Engineer: This site sets greasy side chains beside charged groups and exposed backbone, so a binder has to cover the first without stranding the others away from water. The target is a nucleoside diphosphate kinase regulator from Devosia, and the binder is a helical minibinder of 67 residues.

Target: MTEIRRDLTPPLTLGQTDHTKLYALGEAGLDRNPDLAEILLTELDRAKVVNDAKLPDGVVRMGSRVTFETNSGQEQTVTLAYPVDANIEEGRISVMTPIGVALIGLKAGQSITWHDRADKRHKLTVLKVESAALAD

Starting binder: SKLRRWMNLIKVLIEYQGGPNEEVLEMLKKAAKKKEAKKALKKVLKKNRKEIDEEMYKAIKKILKEN

Backbone model:
Amino acid sequence: MTEIRRDLTPPLTLGQTDHTKLYALGEAGLDRNPDLAEILLTELDRAKVVNDAKLPDGVVRMGSRVTFETNSGQEQTVTLAYPVDANIEEGRISVMTPIGVALIGLKAGQSITWHDRADKRHKLTVLKVESAALAD
Amino acid sequence: SKLRRWMNLIKVLIEYQGGPNEEVLEMLKKAAKKKEAKKALKKVLKKNRKEIDEEMYKAIKKILKEN
């Protein structure tokens, strides 16, 4: 059924630019990946939207370079990107992936747990968030 | 090394899907156009075969065959 179940959390805080673009992306995704798109749109509907300049440092946003740890202890660093800008060679992953949707809006020290289609439990813990200006 | 970095990222993208994802497959298709990234993808499939969803594995094999 649902491929991702986020823990009950306070609403995310997003900058105006990201909220607008992510909403359009989620709506476009309803045909191809309805489960993931529905999760994204649900979070966007309840999100607190602020001016881009007022988004706190350390919150994962589009363009953030995020270091996270898996439940097996594996550490990875990725940059969150819109689909057109995704590039594995540069470490940029699309937000329209389970990992991408899970990371948006988290801060260092926060974790998220979900179950995949095979009912395998996954957990990510955010270790570090770097701003888009430093990541580029 | 660059190859090791690519293998690690590819593994994370594939392992956490639980099944095919068109966005991930498109990213892998773009990467497979380059010889080094294609080699990394092949190694990830071989080393992690039992951790990869069967339908995702089939989709990736198709990408490798067509590129």
């Amino acid at each position: 059924m649902t491929e991702i179940r986020r823990d009950l959390t306070p609403p995310l805080t997003l900058g105006q630019t990201d909220h607008t673009k992510l909403y359009a992306l989620g709506e476009a995704g309803l045909d191809r990946n309805p489960d993931l798109a529905e999760i994204l749109l649900t979070e966007l509907d309840r999100a607190k939207v602020v001016n881009d300049a007022k988004l706190p440092d350390g919150v994962v946003r589009m363009g953030s370079r995020v270091t996270f740890e898996t439940n097996s202890g594996q550490e990875q660093t990725v940059t969150l990107a819109y689909p057109v800008d995704a590039n594995i060679e540069e470490g940029r992953i699309s937000v329209m992936t389970p990992i991408g949707v899970a990371l948006i809006g988290l801060k260092a020290g926060q974790s998220i747990t979900w179950h995949d289609r095979a009912d395998k439990r996954h957990k990510l813990t955010v270790l570090k968030v770097e701003s888009a200006a430093l990541a580029d | 090394s660059k190859l090791r970095r690519w293998m690690n990222l590819i593994k994370v993208l594939i392992e956490y899907q639980g099944g095919p994802n068109e966005e991930v497959l498109e990213m892998l298709k773009k990467a497979a156009k380059k010889k080094e990234a294609k080699k990394a993808l092949k190694k990830v499939l071989k080393k992690n075969r039992k951790e990869i969803d069967e339908e995702m594995y089939k989709a990736i094999k198709k990408i490798l065959k067509e590129n």

Analyst: Every structure and every effect on binding here comes from computation, not experiment. The binder's first two helices lie across target I88, I93 and I99, with target Q76, E89, S94 and R117 offering polar partners nearby.

Engineer: Take L13F with E23K. Binder L13 rests on target I88 and I93, while E23 touches target P83 and M96 and hydrogen-bonds to S94. What is the net effect on binding?

Analyst: A large predicted loss, with no reliable placement on the target. The ring may crowd the isoleucines, and lysine cannot accept a hydrogen bond as glutamate does. Either could be responsible.

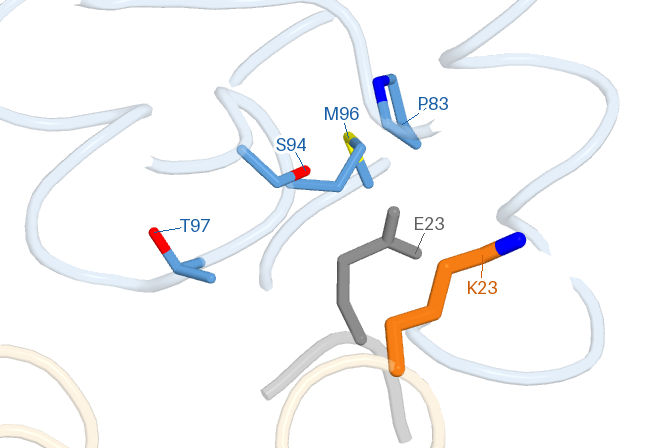
Binder substitution E23K near target P83, S94, M96 and T97, with the old side chain gray, the new one orange and target residues blue. Each close-up shows one of several predicted models, with close polar atoms joined by dashes; a bond that most other predictions lack is treated as absent in the text.

Engineer: Next are L13G, at that same isoleucine contact, and K30E, where the lysine grazes target A86. True or false: this design binds less tightly than the running best.

Analyst: True, far less tightly by prediction, and its position is uncertain. Glycine removes the hydrophobic side chain and tends to loosen a helix, a plausible cause, though the charge reversal may contribute.

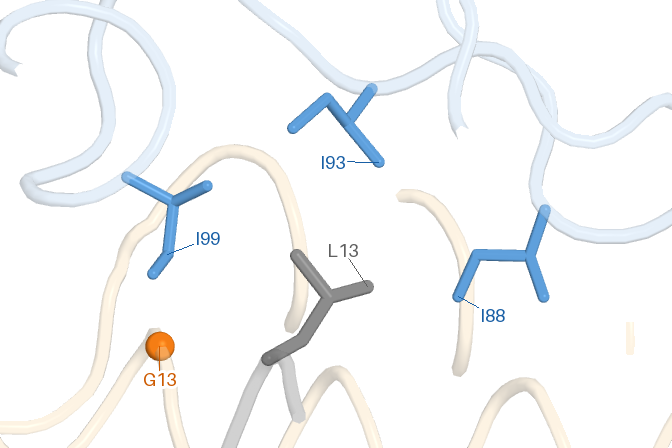
Binder L13G, laid onto the earlier pose, near target I88, I93 and I99.

Engineer: Binder V12 sits against target Q76 and I99. Does V12T improve binding?

Analyst: Yes, predicted binding improves, and this becomes the running best. T12 keeps both contacts and hydrogen-bonds to Q76. New hydrogen bonds also link the binder's N8 backbone to Q76 and its W6 to the target's E89 backbone. Threonine has valine's shape but carries a hydroxyl, which probably suits this half-polar spot.

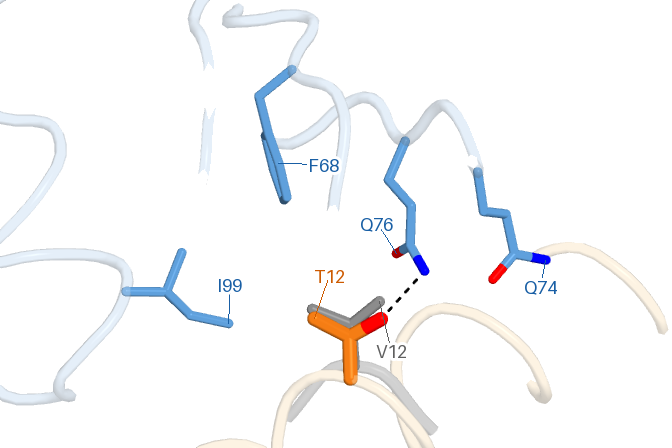
Binder V12T beside target F68, Q74, Q76 and I99.

Engineer: Binder K34, in a loop, forms a salt bridge with target E89. Is K34W predicted to be an improvement?

Analyst: No, a large step backward. The tryptophan finds no lasting contact, and the binder shifts, losing the contacts of T12 with target I99 and E23 with target P83. Putting a bulky neutral ring in place of the charge may unsettle the whole arrangement.

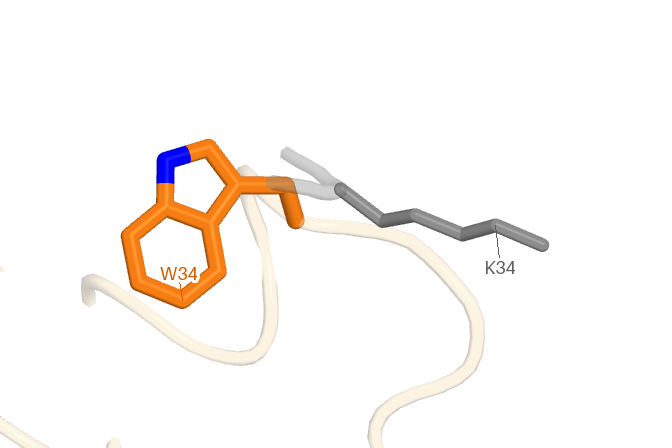
Binder K34W, with the old binder laid onto the new pose and no target residue near enough to draw.

Engineer: Binder E15 only brushes target D116 and H122, and L28 only brushes target I88. True or false: E15R with L28A makes a weaker binder.

Analyst: True, much weaker in the prediction, with no dependable pose. Such marginal contacts don't explain it. L28 might support the binder's own fold, but that is conjecture.

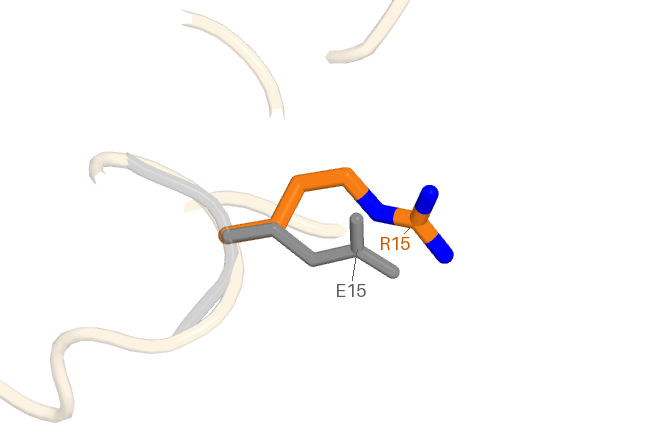
Binder E15R, with no target residue close enough to be shown.

Engineer: Binder L9 lies against target I88, G91 and I93, and Q17 against target P98. What would you expect from L9E with Q17M?

Analyst: Expect weaker binding. M17 still meets P98, but E9 loses I93 and only skims target Q76, T77, I88 and G91. A carboxylate is costly to bury among isoleucines, so L9E is the likelier cause, although it isn't isolated.

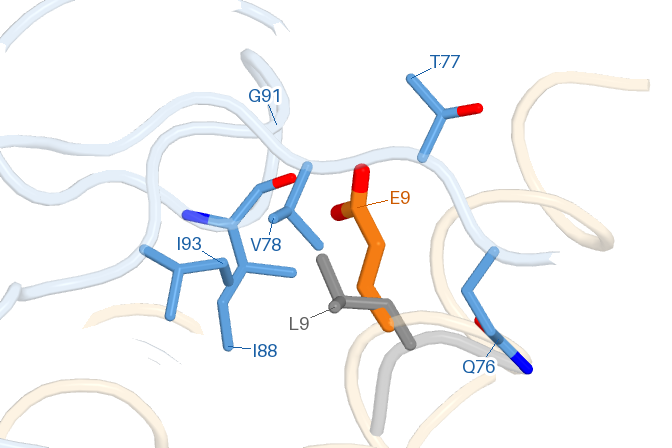
Binder L9E among target Q76, T77, V78, I88, G91 and I93.

Engineer: Binder W6 leans on target E89 and hydrogen-bonds to its backbone, while K30 hardly reaches target P83, V84 and A86. What is the net effect of W6L with K30R?

Analyst: A predicted gain, and both carry forward in the running best. L6 touches I88 as well as E89, and R30 hydrogen-bonds to the backbone of P83 and A86. Binder K2 also gains a salt bridge with E89. Leucine may fit the hydrophobic edge better, and arginine can reach several carbonyls, but the credit can't be divided.

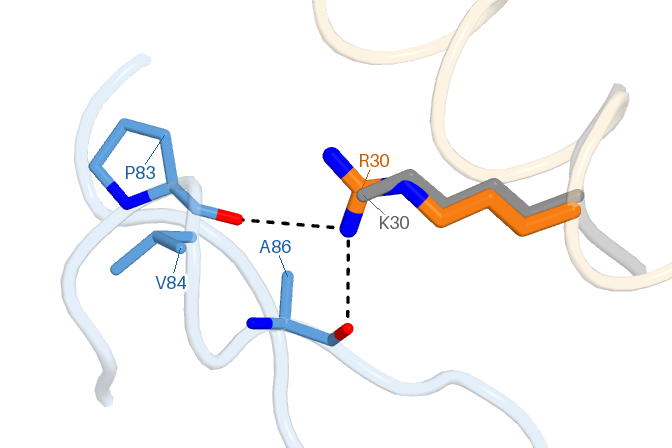
Binder K30R next to target P83, V84 and A86.

Engineer: Now L13F comes with L28I. Binder L13 covers target I88 and I93, and L28 is at the fringe of I88. True or false: this design binds less tightly.

Analyst: True, with a large predicted drop. F13 meets target I93, T97 and I99 but leaves I88, and I28 has no stable contact. Binder L9 loses I93, T12 loses I99, and the K2 salt bridge goes. The ring probably displaces its neighbors, though L28I could also disturb the helices.

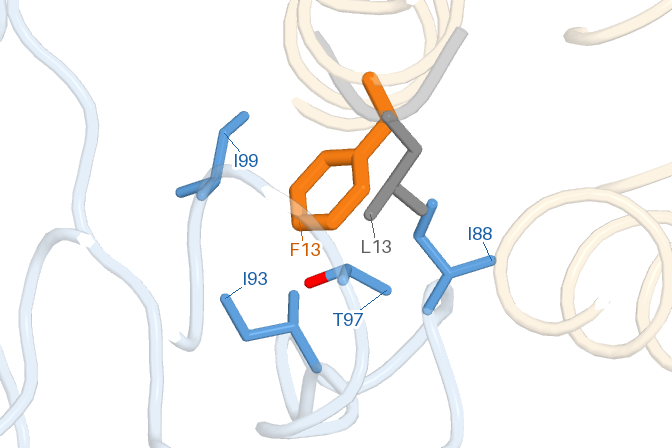
Binder L13F among target I88, I93, T97 and I99.

Engineer: Binder G19, in a loop, is barely within reach of target R117. Does G19Q improve binding?

Analyst: No, predicted binding is on a par, so glycine stays. Q19 lies against R117 and hydrogen-bonds to it, but a bond at an exposed edge may do little more than replace one with water.

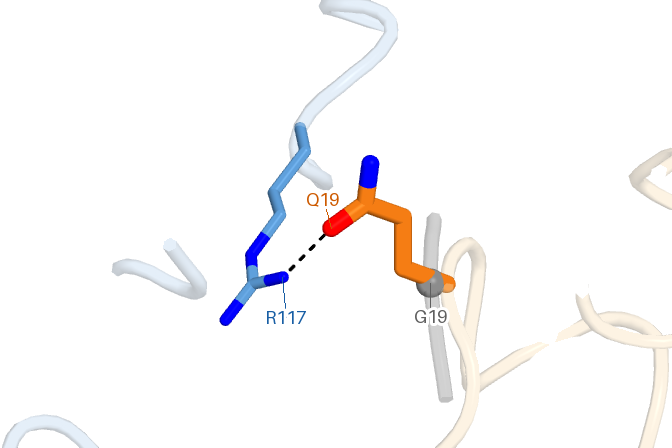
Binder G19Q beside target R117.

Engineer: Binder L6 contacts target I88 and E89. Is L6Y predicted to improve on the running best?

Analyst: No, a step backward. Tyrosine touches the same residues, but binder I10 and A31 lose I88, and K2 loses its salt bridge with E89. An aromatic ring may be too bulky here, which would also fit the earlier gain when tryptophan was replaced.

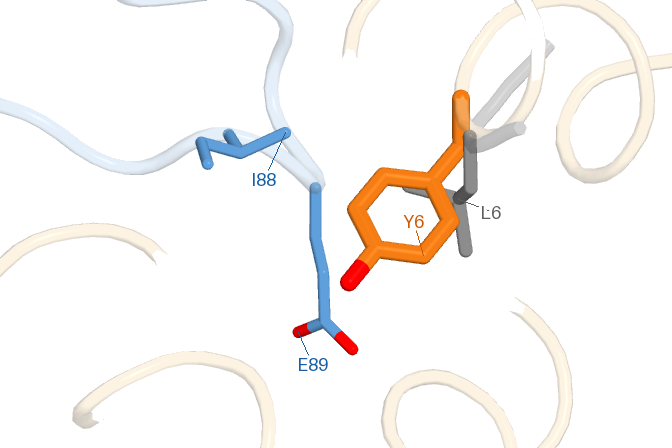
Binder L6Y against target I88 and E89.

Engineer: Binder V24 rests on target T97. True or false: V24I makes a weaker binder.

Analyst: False; predicted binding barely shifts, and valine stays. I24 keeps the T97 contact, while binder I10 slips off target I88. The extra carbon appears to find nothing new to cover.

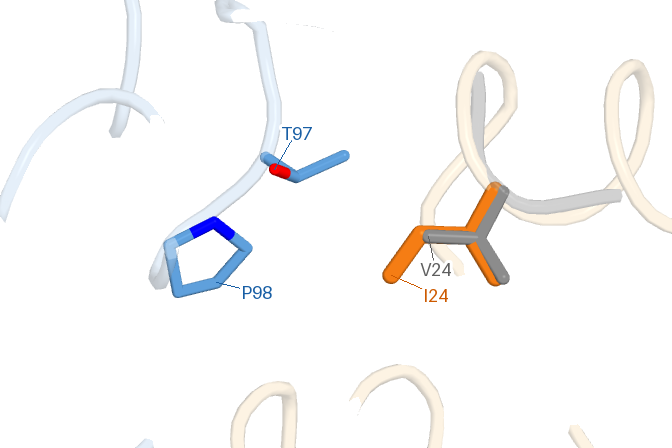
Binder V24I near target T97 and P98.

Engineer: Binder N8 hydrogen-bonds through its backbone to target Q76, and L13 sits on target I88 and I93. What would you expect from N8S with L13R?

Analyst: Expect much weaker binding, with no convincing pose. Serine retains the backbone group, whereas arginine brings a charge onto a hydrophobic patch, so I suspect L13R. Phenylalanine, glycine and arginine here all accompany large predicted losses, though always alongside another substitution.

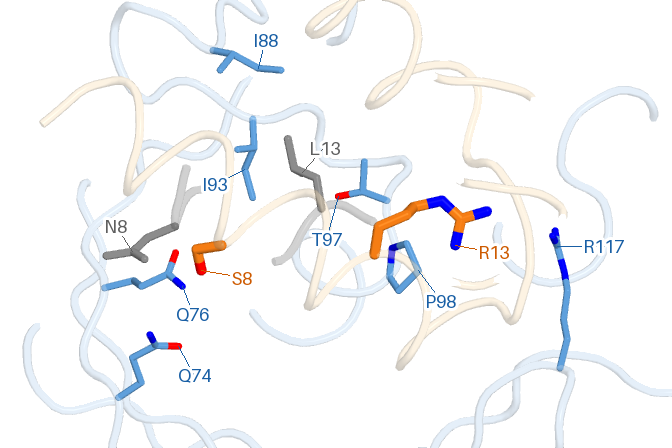
Binder N8S and L13R, laid onto the earlier pose, near target Q74, Q76, I88, I93, T97, P98 and R117.

Engineer: Binder P20 makes a backbone hydrogen bond to target R117. Binder A37 makes one to target E89 and also lies against it. What is the net effect of P20Y with A37L?

Analyst: No net effect is predicted, and neither is kept. Y20 preserves the backbone bond, while L37 touches E89 without one, and binder K34 forms a salt bridge with E89. The larger side chains reach no new partner, and the small exchanges may cancel.

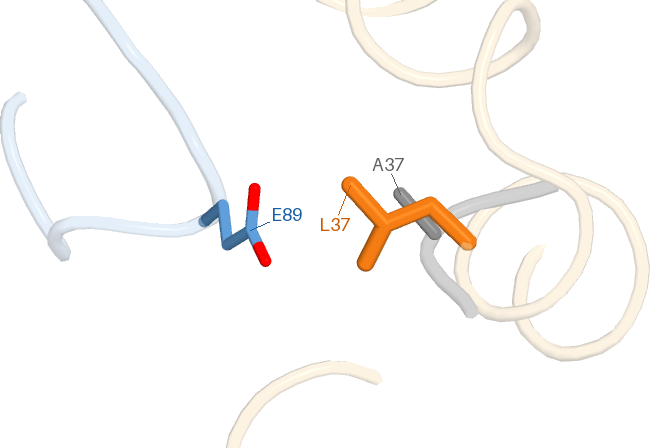
Binder A37L beside target E89.

Engineer: Binder Y16 lies against target I99, W114 and H122. Binder N21 loosely borders target N33, L36, M96, P98 and R117. True or false: Y16Q with N21D binds less tightly.

Analyst: False; it is predicted to bind more tightly and becomes the running best. Q16 touches P98 and I99, hydrogen-bonds to the I99 backbone, and bonds through its own backbone to W114. D21 hydrogen-bonds to N33 and forms a salt bridge with R117. These polar matches plausibly outweigh the lost ring contacts, but either substitution could carry the gain.

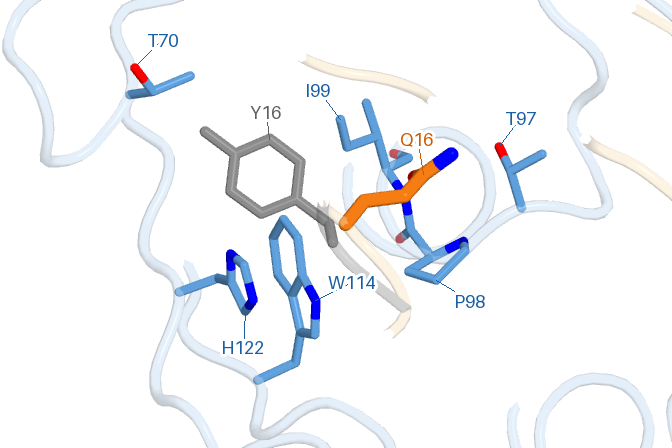
Binder Y16Q among target T70, T97, P98, I99, W114 and H122.

Engineer: Binder N8 touches target Q74 and keeps its backbone bond to Q76. Binder E23 touches target P83 and M96 and hydrogen-bonds to S94. Does N8D with E23D improve binding?

Analyst: No, predicted binding declines. D8 keeps its contacts and adds a hydrogen bond to Q74. D23 still meets M96 but loses P83 and S94, bonding to target N33 instead. Aspartate has the same charge as glutamate but is one carbon shorter, so reach may be the problem.

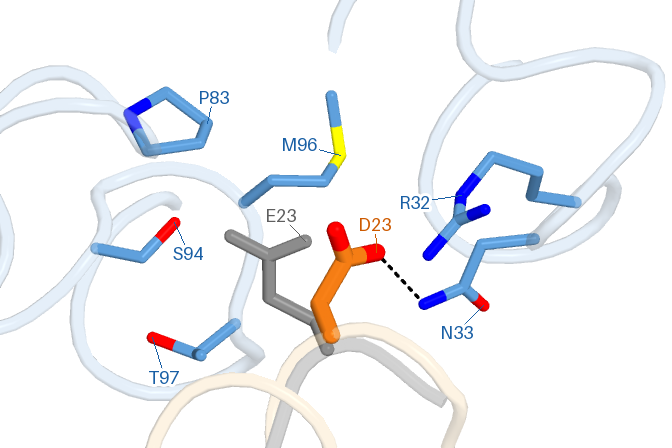
Binder E23D near target R32, N33, P83, S94, M96 and T97.

Engineer: Take N8D alone, replacing that asparagine beside target Q74 and Q76. Is it predicted to be an improvement?

Analyst: No, roughly equal, so asparagine stays. The hydrogen bond to Q74 appears again, with no evident benefit. That points to E23D as the source of the previous design's loss.

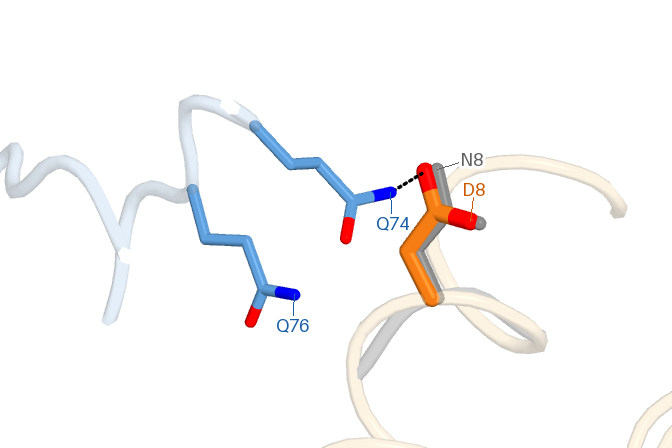
Binder N8D beside target Q74 and Q76.

Engineer: Binder M27 spans target A86, I88, I93 and S94, while K34 now only grazes target N87 and E89. True or false: M27S with K34R makes a weaker binder.

Analyst: True, it is predicted to be weaker. R34 forms a salt bridge with E89, but S27 retains only I88. Serine probably leaves a gap where methionine covered hydrophobic surface, and the added charge pair doesn't seem to compensate.

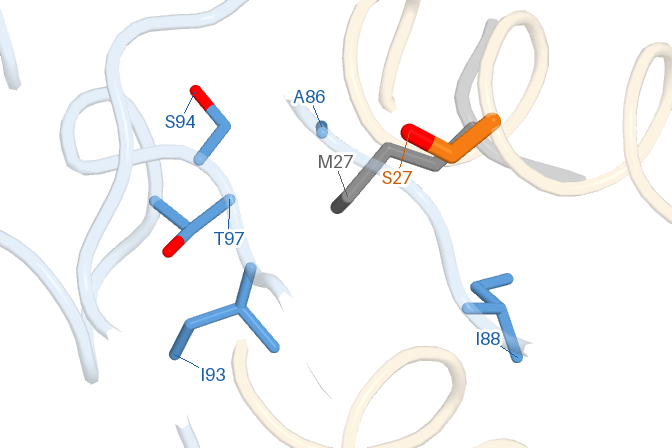
Binder M27S among target A86, I88, I93, S94 and T97.

Engineer: Binder L6 meets target I88 and E89, and E23 meets target P83, S94 and M96. What would you expect from L6Y with E23N?

Analyst: Expect much weaker binding. Y6 touches only E89. N23 touches M96 and bonds to its backbone, losing P83 and S94. Binder K2 also loses E89, and D21 loses its bond to target N33. L6Y alone gave a smaller loss on an earlier running best, so the short, neutral asparagine probably adds to the damage.

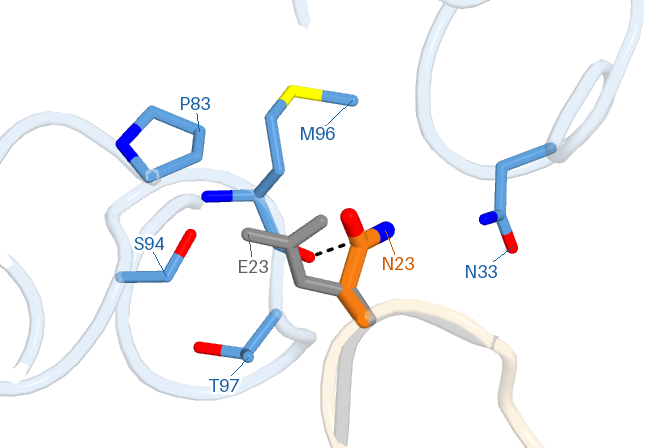
Binder E23N near target N33, P83, S94, M96 and T97.

Engineer: Binder N8 contacts target Q74 and Q76, and R30 hydrogen-bonds to the target backbone at P83 and A86. What is the net effect of N8T with R30Y?

Analyst: No net effect is predicted, and neither is kept. T8 touches both glutamines without the backbone bond, and Y30 lies against target N87 instead. Arginine's hydrogen bonds therefore look replaceable, unless the two substitutions offset each other.

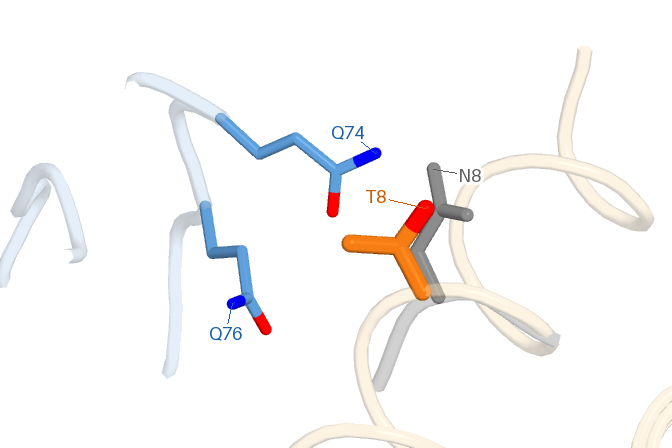
Binder N8T beside target Q74 and Q76.

Engineer: Which design is best overall?

Analyst: The one carrying W6L, V12T, Y16Q, N21D and K30R. It is predicted to bind far better than the start, and its modelled interface is confident.

Final binder: SKLRRLMNLIKTLIEQQGGPDEEVLEMLKRAAKKKEAKKALKKVLKKNRKEIDEEMYKAIKKILKEN

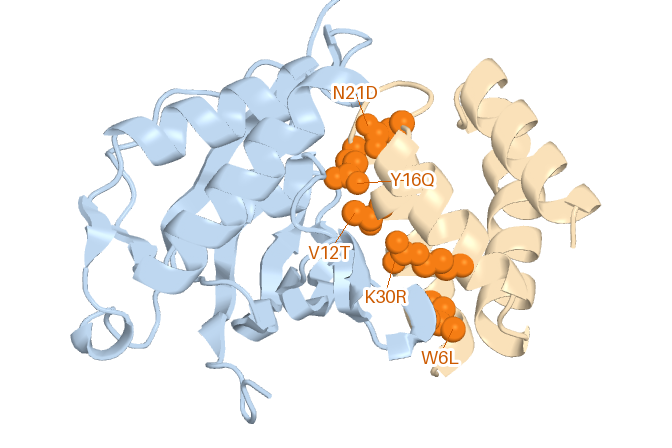
The whole final complex, with the target pale blue, the binder pale orange and side chains that differ from the start as orange spheres.

Engineer: What does this target want from a binder?

Analyst: The predictions favor nonaromatic hydrophobic side chains over target I88 and I93, supplied by binder L9, L13 and M27, with L6 at the edge. Around them, they favor polar groups of suitable reach: binder T12 for target Q76, and the full length of E23 for target S94. Binder Q16 at the target's I99 backbone and D21 at target R117 are favored as a pair. Binder R30 arrives with a gain but appears replaceable, and positions 8, 19 and 24 tolerate the substitutions tried.

The predictions discourage aromatic rings at binder positions 6, 13 and 34, charges at 9 and 13, very small residues at 13 and 27, and shortening or charge reversal at 23, though much of that evidence comes from paired substitutions. An extra hydrogen bond at the rim does not by itself ensure better predicted binding, so they favor keeping the hydrophobic center well fitted first.